# Antibody variants against a putative pterin-4-alpha-carbinolamine dehydratase

The target was the putative pterin-4-alpha-carbinolamine dehydratase of *Mycobacterium leprae*.

Target sequence: MTVLTDEQVDAALLDLNDWKHTDGALCRSIKFPTFLAGIDAVCRVAEHAETKDHHPDIDIRYRTVTFILVTHYADGITKKDITMARDIDRLIGD

Starting Fv, numbered sequentially along each chain: VH: QITLKESGPTLVKPTQTLTLTCTFSGFSLATSVVIISWIRQPPGKALEWLALIFVRGSKENNPSLKSRLTVTKDTSKNQVVLTMTNMDPVDTATYYCAREDFTLGLEYWGQGTLVTVSS VL: DIQMTQSPSSLSTSVGDRVTITCRASQGIYNGLAWYQQKPGKAPKLLIYEASSLYSGVASRFSGSGSGTDFTFTISSLQPEDVATYFCQQYNYYPQTFGQGTKLEIK

Predicted structure:
Amino acid sequence: MTVLTDEQVDAALLDLNDWKHTDGALCRSIKFPTFLAGIDAVCRVAEHAETKDHHPDIDIRYRTVTFILVTHYADGITKKDITMARDIDRLIGD
Amino acid sequence: QITLKESGPTLVKPTQTLTLTCTFSGFSLATSVVIISWIRQPPGKALEWLALIFVRGSKENNPSLKSRLTVTKDTSKNQVVLTMTNMDPVDTATYYCAREDFTLGLEYWGQGTLVTVSS
Amino acid sequence: DIQMTQSPSSLSTSVGDRVTITCRASQGIYNGLAWYQQKPGKAPKLLIYEASSLYSGVASRFSGSGSGTDFTFTISSLQPEDVATYFCQQYNYYPQTFGQGTKLEIK
């Protein structure tokens, strides 16, 4: 598993417009129209993450959900994080 | 081994509500991480995606039909149900249910059921 | 909604010929595209997923390529059993959308 350079991450983010490279991780925050809509999105993402054995950190503040992606055992951002970010975008319907 | 089968009326009058049931064999809604999708195809025309339901109950509807569509699941019967209100002759089509995999797309399809909307 | 434009709408060619069908998305869909084969009176069958990956059990003469907006489906050597209508589908965004299809016939 290869840790991506900052340049490789920035290139990948050109196709992931809602994601930011912050503090060594990929981050996206979404404000949902209702609290339950956010919980629904978290559930979709959680089930998918289990099938891929790659899990975001998930922070829930009322209607705002933040997904944080980094490959902890590699101590950096890998292709798994890029792929999961794209998968999350598909799962939440944006 | 994995099969899906659509069932319901084949003739519906305009303004009536269509209810179609998809029954699964070879897998269980209770234990599977799957998506069940509904697609229709008017005679000689392109496929149109209608709606889907994640096994845990989360749903997406085609916005062009959103107010007319309801998708529900019955895990105990291993079934998903599509309800479509206010049917019109333009809704005449073969209706399919399919098991969707996030990566593979529409992997398993039912045989389809032709629904004719006519007076 | 993302429009999927397929071309050609129909194609007639000979057994053994290379067949190419294209699909264009109205906006970028990454690799979220599948190809299906549909024979008259039958449900579609999945052939290619993620633009270029061959589905299990599908003959190796079928292939796909492309990403973003422009995608190509190829049959390297047409066989008689390949007479069908072929559809692309984007499944990256909701609503999911299909191309209008390409009817493939043998001369």

All structures and outcomes here came from prediction, and none was measured.

## The VH CDR2 loop and target R44

The first design carried VH S58→Q, and the calculation disfavored it relative to the starting Fv, the initial reference. The serine had hydrogen-bonded to target D40 and R44 while resting against R44. The glutamine instead met target E7 and Q8 in a different pose, suggesting that the longer side chain did not fit the original site.

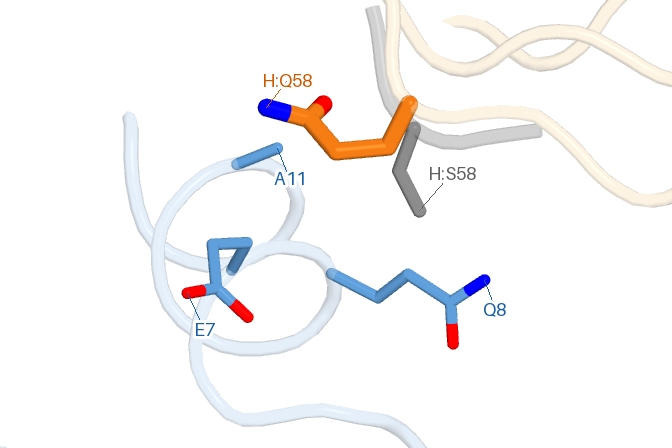
VH S58→Q near target E7, Q8 and A11, with the old binder overlaid on the new pose, the old side chain gray, the new one orange and target residues blue. The close-ups each come from a single predicted structure, whose polar contacts are dashed; the discussion ignores those that don't recur across predictions.

Combining VH F54→Y, VH E60→I and VL N92→D was strongly disfavored. In the reference, VH F54 lay against target R44 and L91, VH E60 formed a salt bridge with R44, and VL N92 touched target R90. No reliable pose emerged, and no single mutation could be blamed.

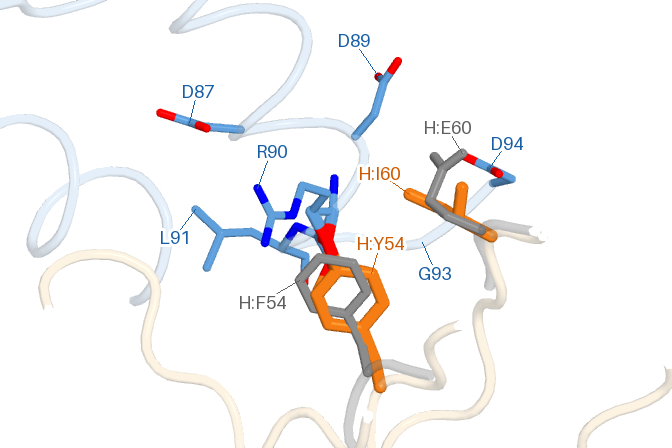
VH F54→Y and E60→I, with target D87, R90 and L91.

VH E60→W alone was also heavily disfavored, and the binder could not be placed with confidence. Tryptophan brought bulk and removed the charge that had paired with target R44, either of which could have mattered.

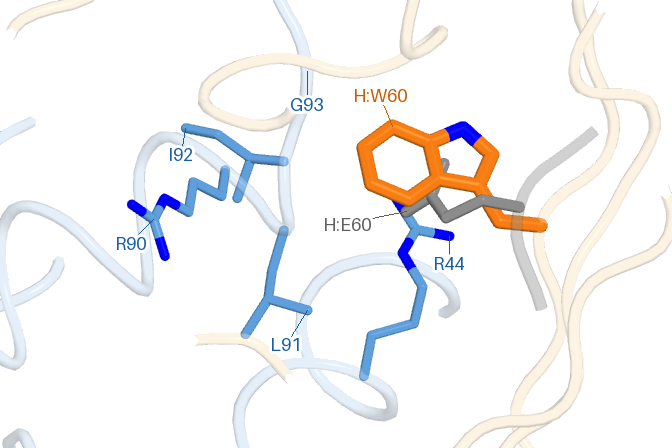
VH E60→W, with target R44, R90 and L91.

The calculation strongly disfavored VH S58→E and gave no dependable pose. A long, acidic side chain probably could not reproduce serine's close hydrogen bonds to target D40 and R44, and D40 may have repelled it.

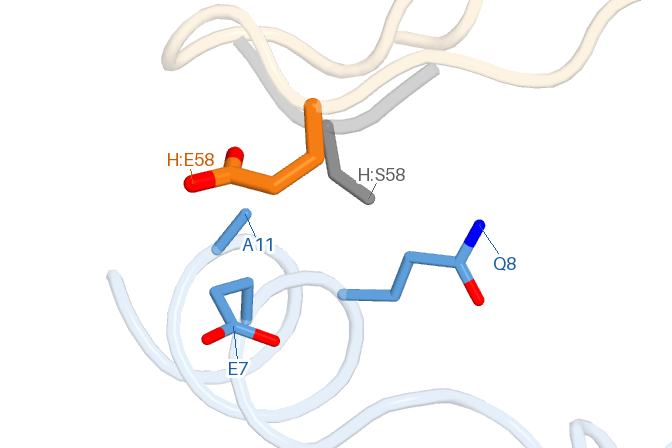
VH S58→E, with target E7, Q8 and A11.

A design with VH S58→N, E60→D and F102→Y was sharply disfavored, its pose unresolved. Though chemically conservative, these mutations altered two partners of target R44 along with the ring that had lain against target H48, D87, R90 and L91.

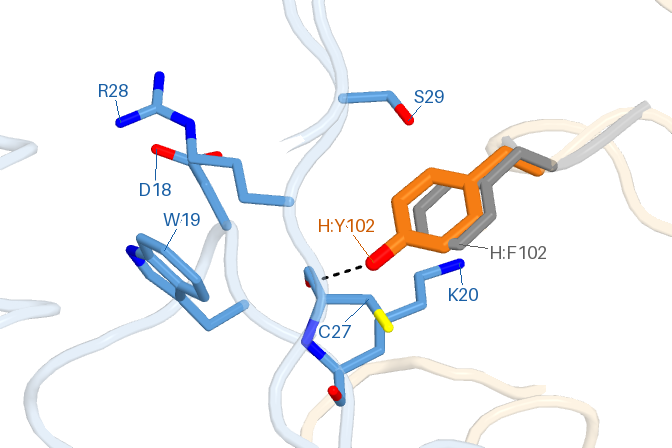
VH F102→Y, with target W19, K20 and R28.

## The VH loops along the target helices

VH V33→G was neither favored nor disfavored, so the reference stood. Valine's packing against target T51 gave way to a backbone hydrogen bond with target E47, which VH S32 also engaged. These gains may have offset the packing lost between VH R56 and target E47 and between VL Y94 and target G93.

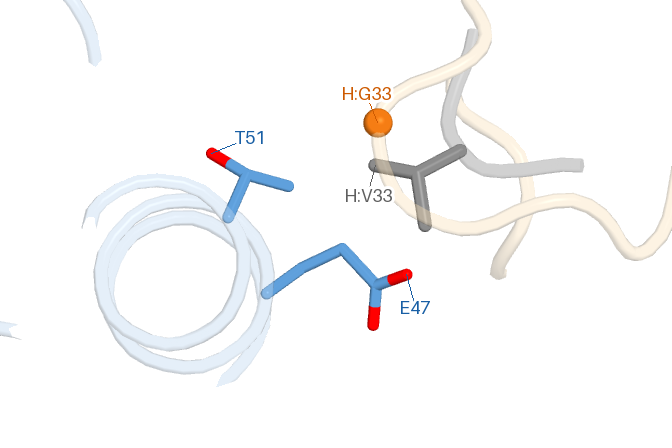
VH V33→G, with target E47 and T51.

VH F54→E was disfavored by a wide margin and yielded no trustworthy pose. Although an acid could in principle pair with target R44, the result suggested that a nonpolar ring better suited the surface formed by that arginine and target L91.

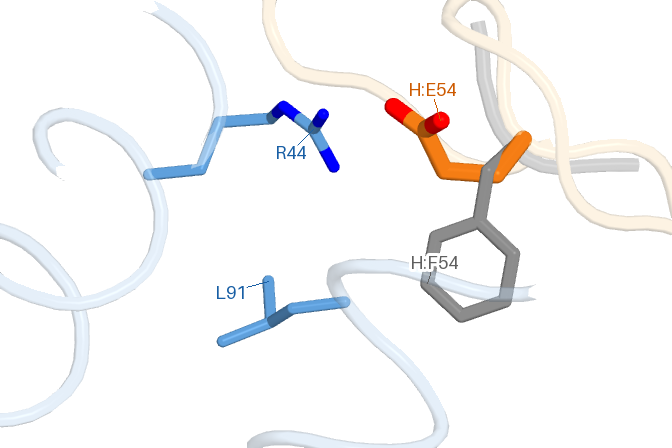
VH F54→E, with target R44 and L91.

Together, VH S58→N and T103→A were strongly disfavored. Alanine could not keep threonine's hydrogen bond to target K52, and asparagine may have disturbed those to target D40 and R44. With the pose uncertain, neither explanation could be checked.

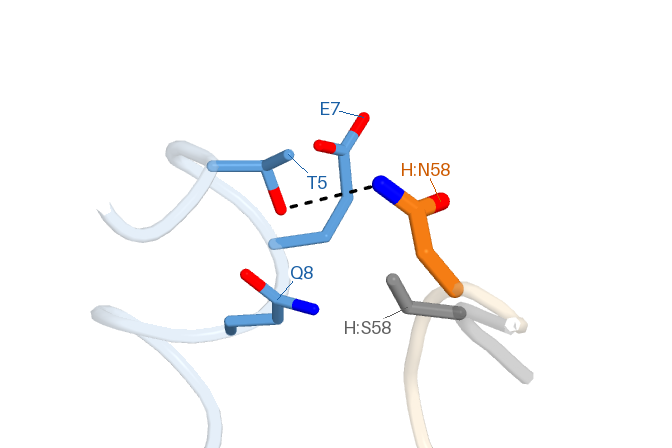
VH S58→N, with target T5, E7 and Q8.

The calculation heavily disfavored VH F54→D, VH K59→Q and VL Y30→H as a set, again finding no convincing placement. VH K59 had bonded to target R44 through its backbone, and VL Y30 had touched target D15 and R86. Given the earlier glutamate result, the acid at VH 54 was a plausible cause.

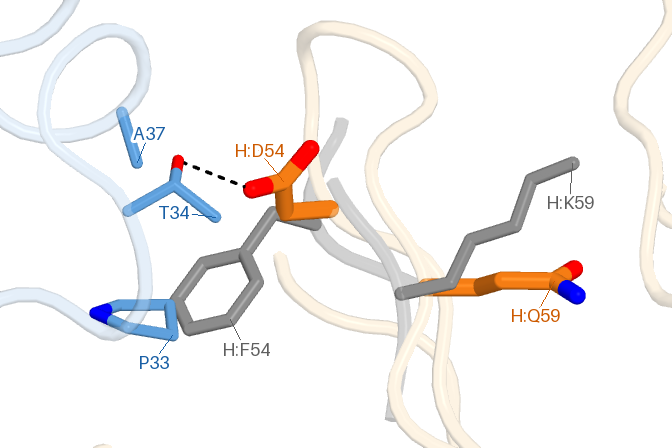
VH F54→D and K59→Q, with target P33, T34 and A37.

Pairing VH V33→P with VH F102→V was favored, and this design became the reference. Proline kept the packing against target T51 and extended it to target E47. Valine preserved phenylalanine's contacts with target H48, D87, R90 and L91, including the backbone hydrogen bond to R90, so an aromatic ring appeared unnecessary there. Proline may also have stiffened its loop, but neither mutation was tested alone.

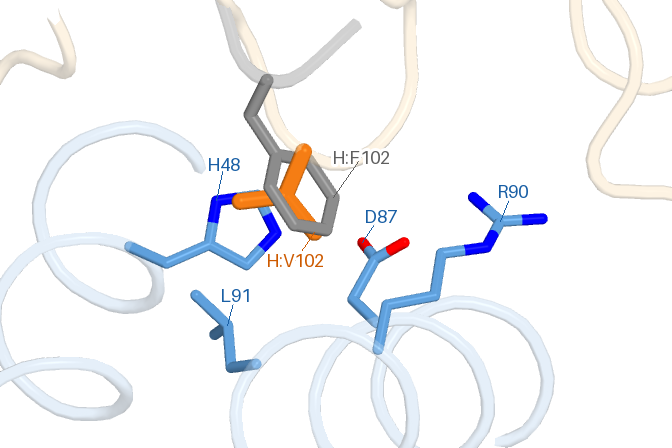
VH F102→V, with target H48, D87, R90 and L91.

## The loops around target E47 and R90

The combination of VH R56→L, VH E60→K and VL Y30→R was strongly disfavored by the calculation. Leucine gave up a salt bridge to target E47 but packed against target C43 and E47. VL R30 traded tyrosine's contacts for a salt bridge to target D89 and a hydrogen bond to the backbone of target D15. VH K60 put a positive charge beside target R44 where a salt bridge had been, the likeliest source of the penalty.

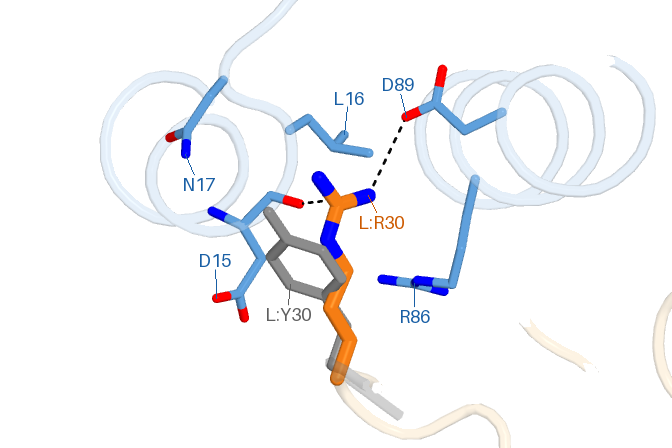
VL Y30→R, with target D15, R86 and D89.

On its own, VL N92→D was heavily disfavored. Its hydrogen bond to target R90 became a salt bridge, but VH P33 and R56 lost their packing against target E47, and R56 moved its salt bridge to target D40. The local gain may have been outweighed by this rearrangement elsewhere.

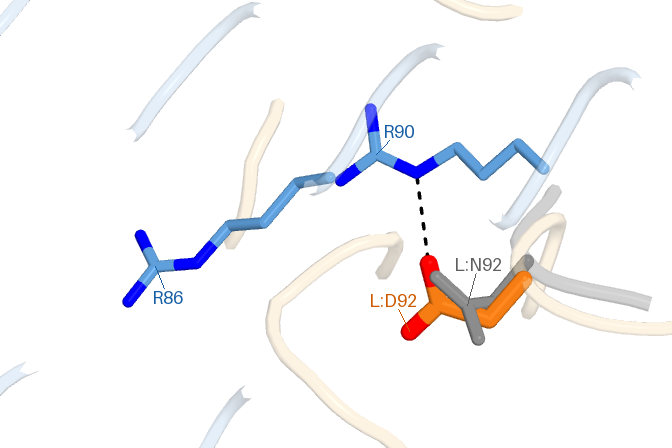
VL N92→D, with target R86 and R90.

The calculation was indifferent to VH V34→F, which was not kept. Both side chains only grazed target E47. Elsewhere, VH V55 gained contacts with target E47 and VL E50 paired with target R90, while VH R56 lost its salt bridge, changes that perhaps cancelled out.

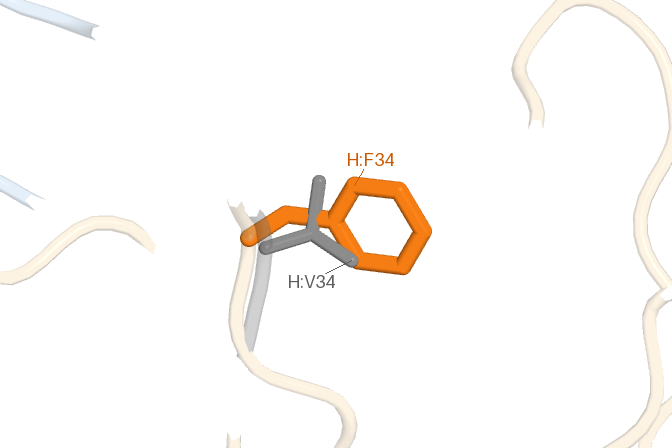
VH V34→F, with no target residue near enough to draw.

VH P33→H came out about level, leaving the reference unchanged. Histidine packed against target E47 and E50 rather than E47 and T51, and VL E50 again paired with target R90. This position seemed to accept very different shapes.

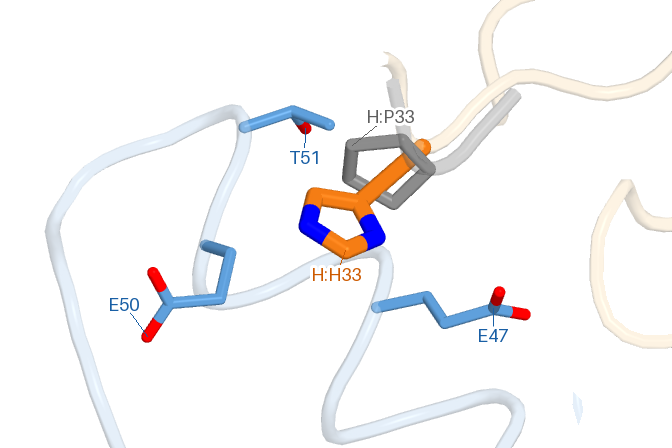
VH P33→H, with target E47, E50 and T51.

The combination of VH R56→L, VL Y30→R and VL N31→I was favored by the calculation and became the reference. Leucine again replaced a salt bridge with packing against target C43 and E47, keeping the backbone hydrogen bond to E47, which VH V55 now also bonded. VL R30 exchanged tyrosine's contacts with target D15, N17 and R86 for a salt bridge to target D89. VL I31 lay against target R86 where asparagine had bonded to target R90, and VL E50 gained salt bridges to both arginines.

The earlier design sharing VH L56 and VL R30 had fared much worse. That contrast supported a need for VH E60, although VL I31 also differed and may have contributed.

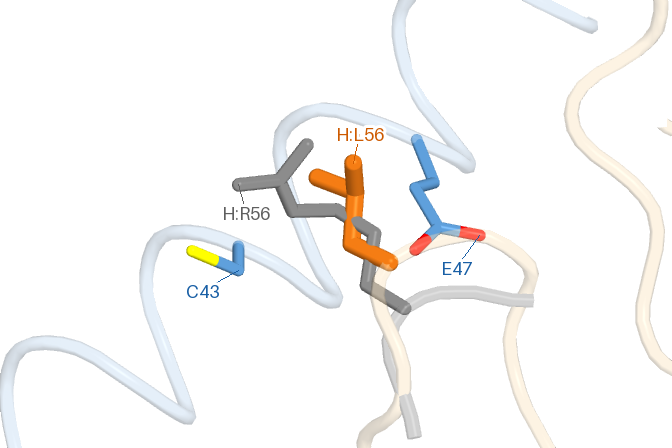
VH R56→L, with target C43 and E47.

## The edges of VH CDR2 and VL CDR3

VH G57→K with VL Y94→D was sharply disfavored, and no reliable pose was found. The glycine had only brushed target E47, and the tyrosine target R44, R90, L91 and G93, so direct contacts did not explain the size of the loss. The glycine may have been needed for loop shape.

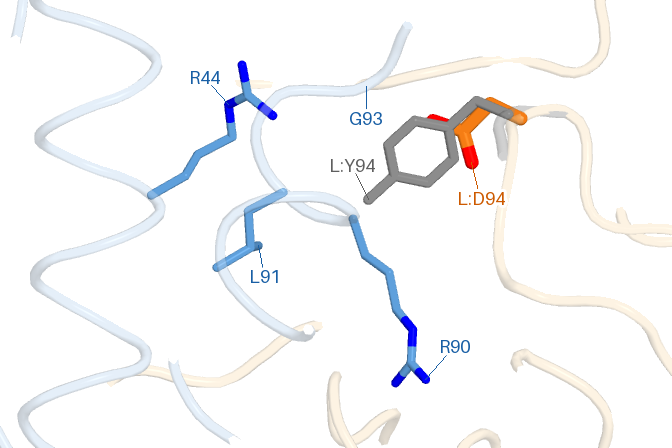
VL Y94→D, with target R44, R90, L91 and G93.

The calculation slightly favored VH V55→S, which was carried forward. Both residues made the same backbone hydrogen bond to target E47, leaving the small gain unexplained by contacts.

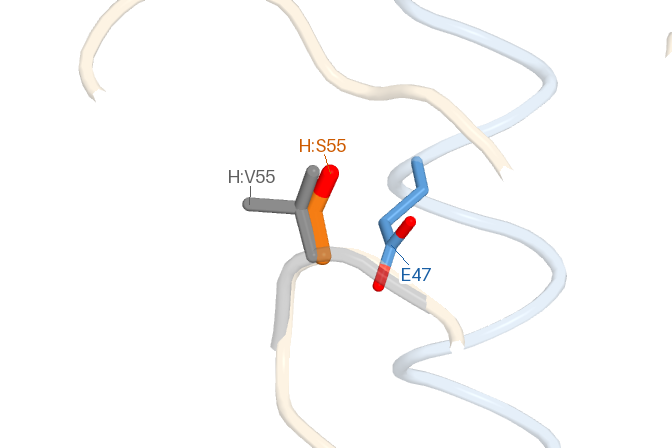
VH V55→S, with target E47.

VL Y93→K was narrowly favored and also joined the reference. Tyrosine had rested against target D94, whereas lysine found no lasting partner. VH P33 switched from packing against target T51 to a backbone hydrogen bond, and VL N92 lost its hydrogen bond to target R90. These shifts offered no clear reason for the gain.

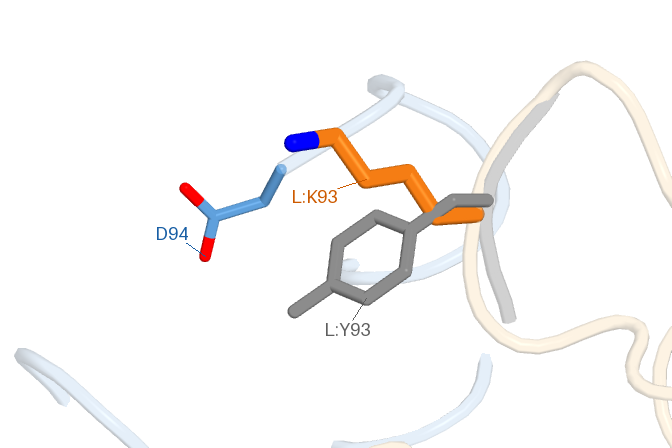
VL Y93→K, with target D94.

## The whole interface

That design was the best overall, and the calculation strongly favored it over the start. It carried VH V33→P, V55→S, R56→L and F102→V, with VL Y30→R, N31→I and Y93→K.

Final sequence: VH: QITLKESGPTLVKPTQTLTLTCTFSGFSLATSPVIISWIRQPPGKALEWLALIFSLGSKENNPSLKSRLTVTKDTSKNQVVLTMTNMDPVDTATYYCAREDVTLGLEYWGQGTLVTVSS VL: DIQMTQSPSSLSTSVGDRVTITCRASQGIRIGLAWYQQKPGKAPKLLIYEASSLYSGVASRFSGSGSGTDFTFTISSLQPEDVATYFCQQYNKYPQTFGQGTKLEIK

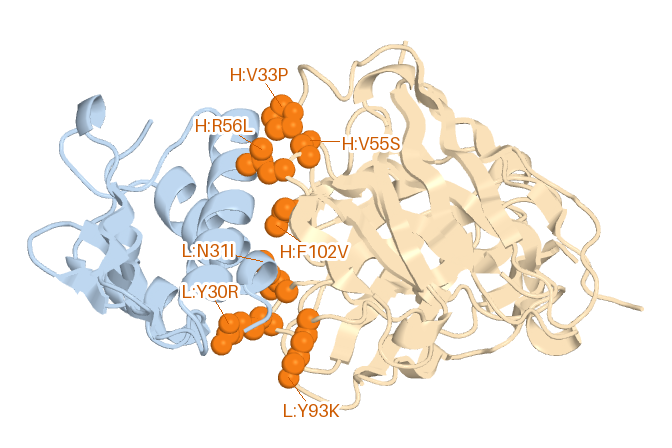
The final complex, with the target pale blue, the binder pale orange and side chains differing from the start as orange spheres.

The predictions favored a binder that surrounded target R44 with a nonpolar ring at VH 54, a small hydrogen-bonding serine at VH 58 and a glutamate at VH 60. Target E47 was held by backbone hydrogen bonds from VH 55 and 56, with leucine at 56 also reaching target C43. A compact hydrophobic residue at VH 102 sufficed against target H48, D87, R90 and L91, while VH 33 tolerated variety. In VL, the favored arrangement had arginine at 30 facing target D89, a nonpolar residue at 31 against target R86, and glutamate at 50 pairing with target R86 and R90.

The predictions argued against an acid at VH 54, longer side chains at VH 58, replacing the glutamate at VH 60, and introducing charges at VH 57 and VL 94 together. They also disfavored aspartate at VL 92, where a new salt bridge came with lost contacts at target E47.